# Mutating a minibinder against the outer-membrane lipoprotein carrier protein

The target was the outer-membrane lipoprotein carrier protein from Gammaproteobacteria.

Target sequence: MFKAIIRALAAGLLLNAAPGLARSESDDVWALLASQSQARGSFVQELSDEDGELLERTRGRYAVLRPGFFRWEIQEPDQQLIVVSGTDLWHYDRDLAAATRRDTSQTNEFTPLELLAGDSDELREKFTTQVLGPGQVRLVPTFPQAGFASVDITWKDEAVVAMAVVDRSGQTIDLALTPDAAPAALTAGDFEFTPPPGVDVYEPSDY

Starting binder: MRRFFGRYSAKEVKFGGKRYYRIKKKRGKVSEEEKKILVRLIIDLFDLPNFFFYYLFFPKYYFLPIDD

Backbone model:
Amino acid sequence: MFKAIIRALAAGLLLNAAPGLARSESDDVWALLASQSQARGSFVQELSDEDGELLERTRGRYAVLRPGFFRWEIQEPDQQLIVVSGTDLWHYDRDLAAATRRDTSQTNEFTPLELLAGDSDELREKFTTQVLGPGQVRLVPTFPQAGFASVDITWKDEAVVAMAVVDRSGQTIDLALTPDAAPAALTAGDFEFTPPPGVDVYEPSDY
Amino acid sequence: MRRFFGRYSAKEVKFGGKRYYRIKKKRGKVSEEEKKILVRLIIDLFDLPNFFFYYLFFPKYYFLPIDD
Repeated sequence: MFKAIIRALAAGLLLNAAPGLARSESDDVWALLASQSQARGSFVQELSDEDGELLERTRGRYAVLRPGFFRWEIQEPDQQLIVVSGTDLWHYDRDLAAATRRDTSQTNEFTPLELLAGDSDELREKFTTQVLGPGQVRLVPTFPQAGFASVDITWKDEAVVAMAVVDRSGQTIDLALTPDAAPAALTAGDFEFTPPPGVDVYEPSDY
Repeated sequence: MRRFFGRYSAKEVKFGGKRYYRIKKKRGKVSEEEKKILVRLIIDLFDLPNFFFYYLFFPKYYFLPIDD
């Protein structure tokens, strides 16, 4: 009898304690994003359709230097490179021998790029943050143009280690991020892209 | 694009409030004619909100708009 009453009170206490953890984890993720001027490592991505079937598994490397520098290098199964250097966005497809360049300063819509390498204070205003547990939050966009319904961010040891994206049609993207153990410092020069010889360069038409 | 139909998988999807065929080349080398078409699809995707999401998460997929 006495132990059952204590356990019932403890269970009620645990449910009521969750709000304090929720606020702390919400502040912690945005503080983490604001404090990370640079990051680099490897990734594994799994893309699944709305029925849960695996569509694609990719591997590669990433680098971020805030603000405005981002590198996403897909190495397997196909080689592609996405580089943002200030207002220049490059997409290089090795198998097509083609690269595209776009000036991002002329876009006035939110892009997923801002989630990865943007100003964290501005990003915080564009999302509601739901605490899922220690070291894990769900970001829900407050703007209707978002191509995704939510992003779950998991962090450990002061680094983002996972992202789980759900798009509005129910497809899921699971990212596992492995930060480099002793990363060399990054500079803007590490994000310069020069199309290799024989690569055709395309730019969007203004027509 | 009809002459490329048998060489590509296709699935109807919805991104950014619009409908597309999500296509991927099944096999074979990309010809110069195919390259021009695929690059145009890549460039046209850059005009959509959240275009980086599509490139980041759907490598080697292309999105052909469906007229409503």

All structures and outcomes here were computed rather than measured, with each effect resting on how a structure prediction model rated the interface.

## K60N

K60N gave a better predicted binder and became the current lead. The binder's loop lysine had formed salt bridges with target D93 and D95, whereas asparagine hydrogen-bonded to target E56. New packing also appeared elsewhere, including binder I42 against target H91, so the benefit may have extended beyond the loop.

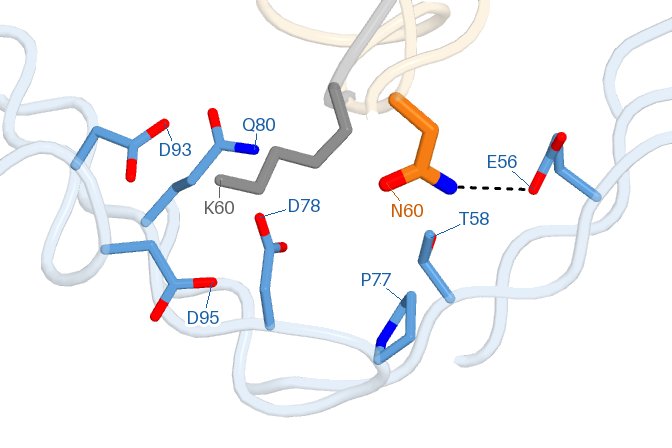
K60N near target E56, D93 and D95, with the old side chain in gray, the new one in orange and target residues in blue. These views use one predicted model apiece and draw its polar contacts as dashes; only those that persist from model to model count as bonds in the text.

## F51N and F57S

With F51N and F57S, the design was expected to be a weaker binder than the current lead. In the binder's third helix, F51 had rested against target L89, R102 and E109, and asparagine lost those contacts. Serine at 57 still reached target I173 but left P112, L113, V165 and L175. Both small polar side chains probably covered too little nonpolar surface.

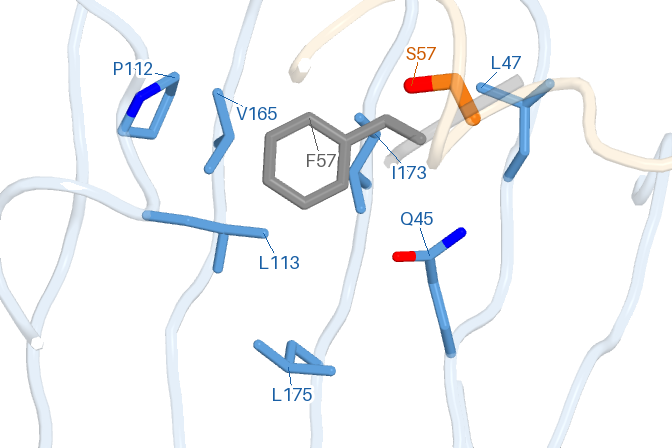
F57S beside target L47, P112, L113 and I173.

## K24I, F52I and P59I

Combining K24I, F52I and P59I produced a far poorer predicted binder. Binder position 24 lost its salt bridge to target E56. Isoleucine at 52 kept target L89 and T111 but no longer reached I82, V84 or E109, while position 59 retained its contacts. The lost charge pair and the smaller side chain at 52 were both plausible causes.

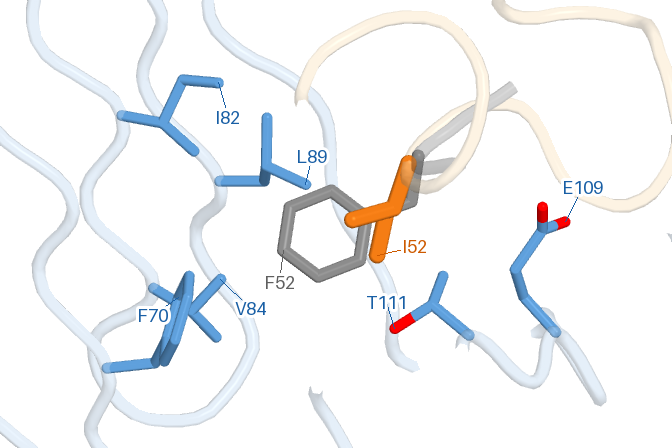
F52I among target I82, V84, L89 and T111.

## R22Q

R22Q left predicted binding about the same, and the current lead stayed. The arginine, on the binder's second strand, had hydrogen-bonded to target Q171, which glutamine only grazed. That bond apparently contributed little.

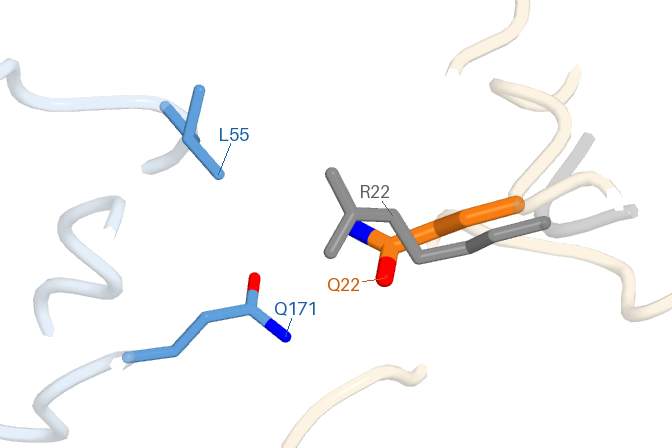
R22Q near target L55 and Q171.

## R27E and N50D

The loop mutations R27E and N50D made a poorer predicted binder. Binder R27 had leaned on target P77, but glutamate found no lasting partner. Binder N50 had hydrogen-bonded to target E109 and the backbone of Q145 and G147. Aspartate lost these bonds, perhaps because its charged side chain cannot donate hydrogen bonds as an amide does.

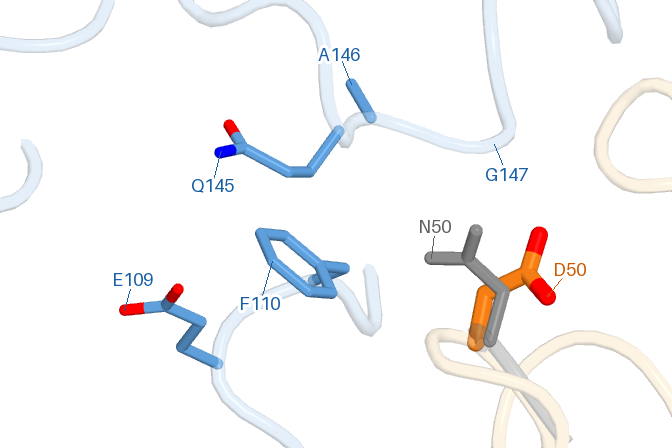
N50D beside target E109, Q145 and G147.

## K25M and Y62F

The design carrying K25M and Y62F was expected to be a weaker binder. Methionine could not replace the loop lysine's salt bridges to target D78 and D93. Binder Y62 had only brushed target L96, so losing the positive charge beside an acidic patch seemed the likelier explanation.

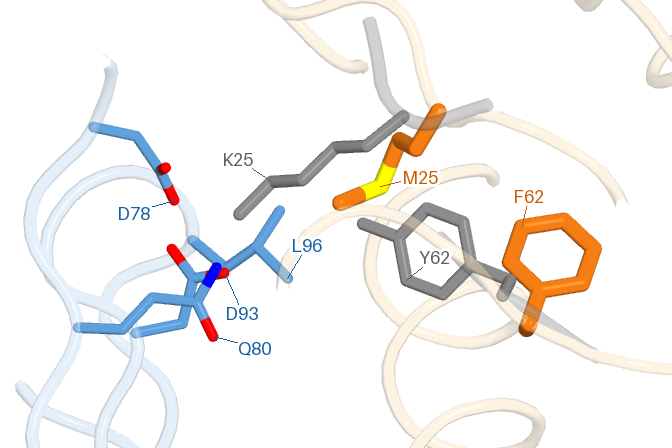
K25M and Y62F with target D78, D93 and L96.

## K24E, V39D and Y61H

Together, K24E, V39D and Y61H yielded a far poorer predicted binder. Binder position 24 lost its salt bridge to target E56, and histidine at 61 gave up most of tyrosine's packing on that same residue. In the binder's second helix, D39 hydrogen-bonded to target Y202 but sat close to the negative charge of target D200. Adding acids against an acidic surface probably hurt.

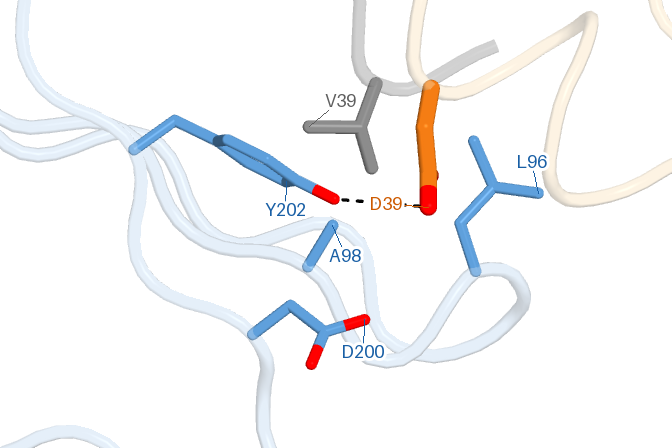
V39D near target D200 and Y202.

## K24E, F51Y and N60K

A design with K24E, F51Y and the reversion N60K was expected to be a weaker binder. The salt bridge from position 24 to target E56 disappeared again. Tyrosine at 51 held on to target R102 and E109 but lost L89, and lysine at 60 bonded to target E56 through its backbone. Undoing the earlier gain at 60 may have contributed, though the three effects could not be separated.

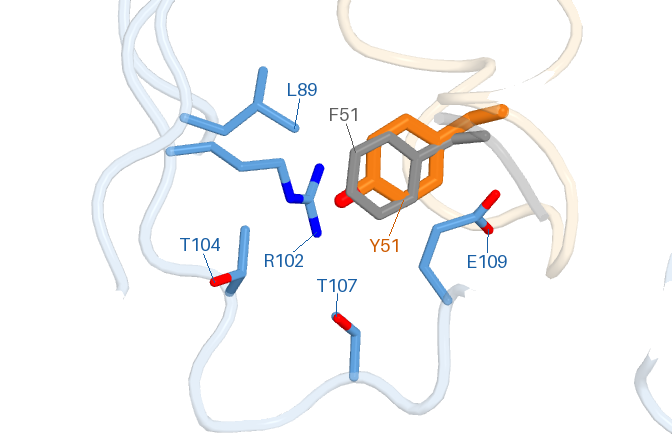
F51Y beside target L89, R102 and E109.

## F15I and F58Y

F15I with F58Y made a better predicted binder, and both were carried into the current lead. Binder position 15 had no stable target contact before or after. Tyrosine at loop position 58 kept the ring against target L47 and added hydrogen bonds to target D167 and Q171. Its hydroxyl was the likely source of the gain, suiting a spot where nonpolar and polar surfaces meet.

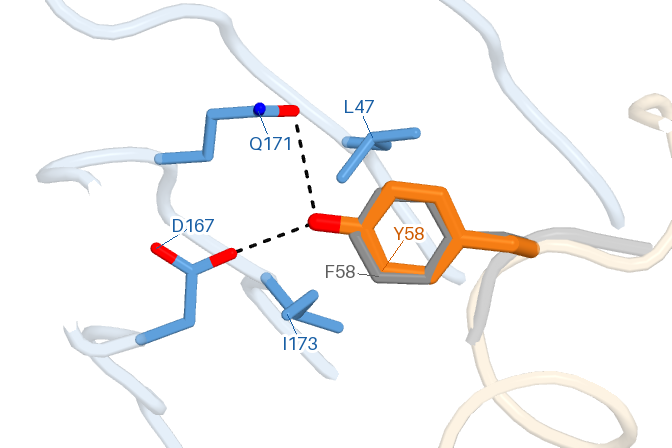
F58Y with target L47, D167 and Q171.

## A10V and F46L

A10V and F46L gave a comparable predicted binder and were not kept. Neither residue at binder position 10 engaged the target consistently. Leucine at 46, in the second helix, stayed against target R102 and traded target L89 for P204, suggesting that an aromatic ring was dispensable there.

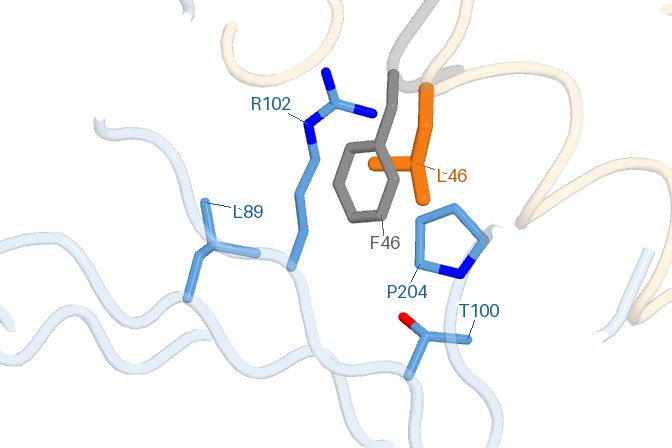
F46L near target L89, R102 and P204.

## R40K, Y55L and P59V

With R40K, Y55L and P59V, the design was expected to be a stronger binder and became the current lead. Binder K40 still touched target Y207, and binder L55 still met target L89 and H91. Valine at 59 kept proline's contact with target I74 and its backbone hydrogen bond to target Q80, while adding packing on Q80. Binder I43 and F46 also gained contacts. A closer overall fit may explain the result, but no single mutation could be credited.

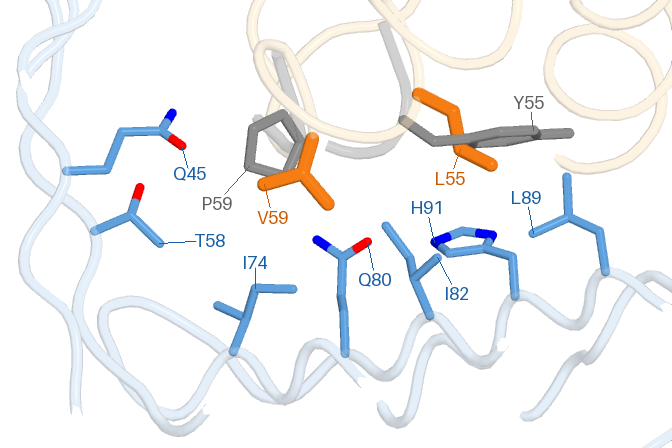
P59V and Y55L among target I74, Q80, L89 and H91.

## F46E and L55I

Predicted binding was essentially unchanged by F46E and L55I, so the current lead stood. Glutamate at 46 replaced packing on target T100 and R102 with a salt bridge to R102. Isoleucine at 55 kept target H91 but lost L89. The new charge pair may have offset the lost packing.

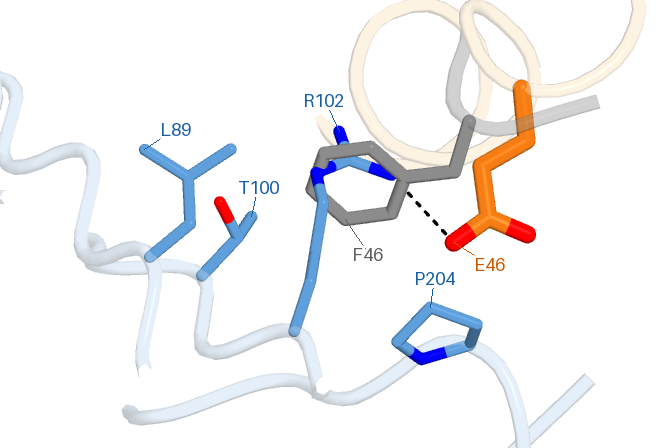
F46E beside target T100, R102 and P204.

## N50G and L56E

Introducing N50G and L56E resulted in a poorer predicted binder. Glycine at 50 kept the backbone bond to target E109 but lost the bonds to Q145 and G147. Binder L56 had nestled among target F70, W72, I82 and L113. Glutamate lost W72 and I82, and its new hydrogen bond to target T111 probably did not repay the cost of placing a charge in such oily surroundings.

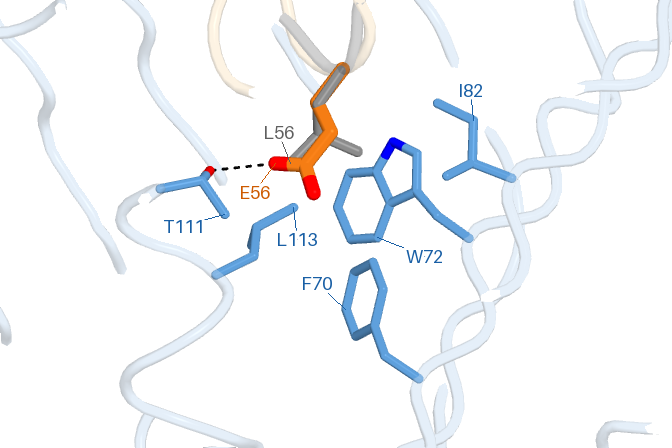
L56E among target F70, W72, I82, T111 and L113.

## F51L and Y61W

The F51L and Y61W design was expected to be a much weaker binder. Although hydrophobic, leucine at 51 held none of the ring's contacts with target L89, R102, T107 and E109. Tryptophan at 61 kept target L47 and added a hydrogen bond to target E56, which pointed to position 51 as the more likely problem.

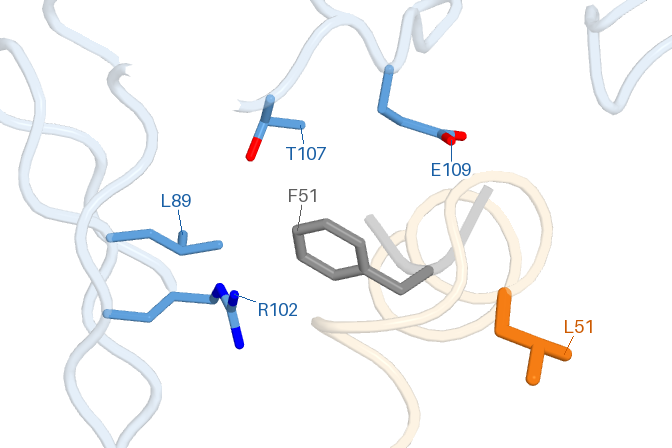
F51L near target L89, R102, T107 and E109.

## F51Q and F57Y

Pairing F51Q with F57Y gave a poorer predicted binder. Glutamine at 51 hydrogen-bonded to target T107 but lost L89 and R102. Tyrosine at 57 left target P112, L113 and I173 for L47 and Q171, and its backbone bond to target Q45 disappeared. A hydroxyl like the one that seemed helpful at 58 may have been a poor match for this more nonpolar site.

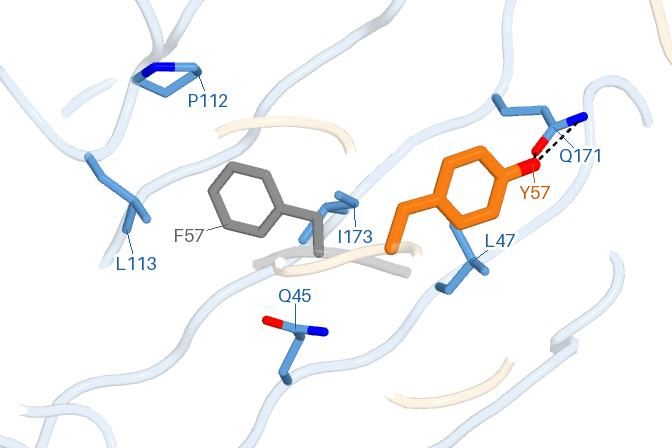
F57Y with target L47, P112, L113, Q171 and I173.

## V30S and Y58R

V30S and Y58R led to a far poorer predicted binder. Serine at loop position 30 lost most of valine's contact with target L96. Arginine at 58 kept target L47 and Q171 and formed a salt bridge with target D167. These local contacts did not readily explain so large a drop, although binder K11, F46 and N50 also lost interactions.

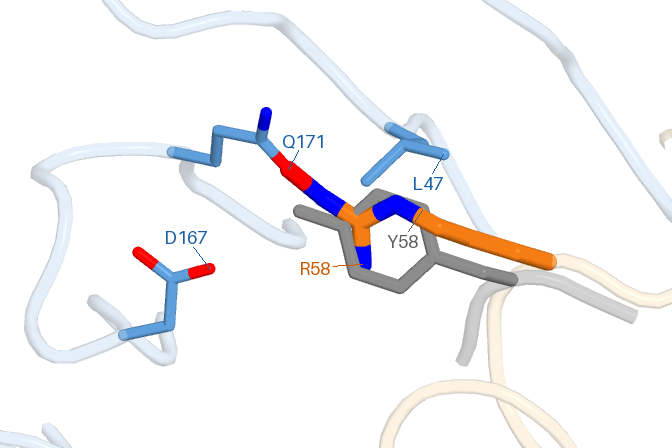
Y58R beside target L47, D167 and Q171.

## The final design

The best design carried F15I, R40K, Y55L, F58Y, P59V and K60N. It was expected to be a far stronger binder than the start, and its interface was predicted with confidence.

Final binder: MRRFFGRYSAKEVKIGGKRYYRIKKKRGKVSEEEKKILVKLIIDLFDLPNFFFYLLFYVNYYFLPIDD

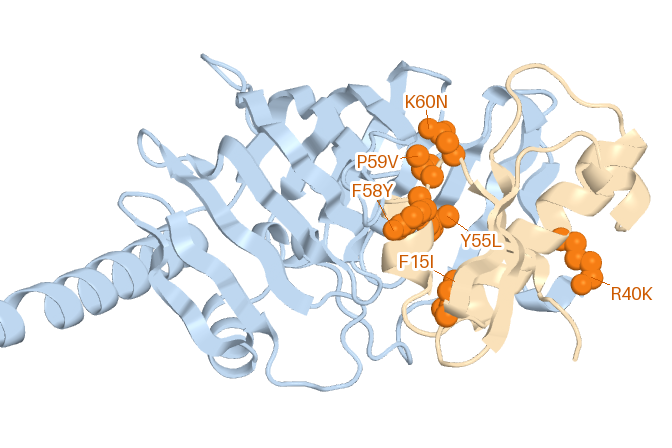
The final complex, with the target in pale blue, the binder in pale orange and side chains that differ from the start as orange spheres.

## What this target wants from a binder

The predictions favored a hydrophobic third helix at the heart of the interface. Binder F51 lay against target L89 and R102, while binder F52, F53, L56 and F57 covered a surface including target F70, W72, I82, P112, L113 and I173. Every design that replaced F51, F52, L56 or F57 fared worse, though always alongside other mutations.

Around that core, the predictions favored hydrogen-bonding side chains at binder N50, Y58 and N60, aliphatic ones at V30, V39, L55 and V59, and lysines at 24 and 25 near the target's acidic residues. Binder positions 22 and 46 were more forgiving.

The patterns to avoid, by these predictions, were smaller or more polar replacements for the core phenylalanines, a charge at binder position 56, and new acidic side chains near target E56 or D200.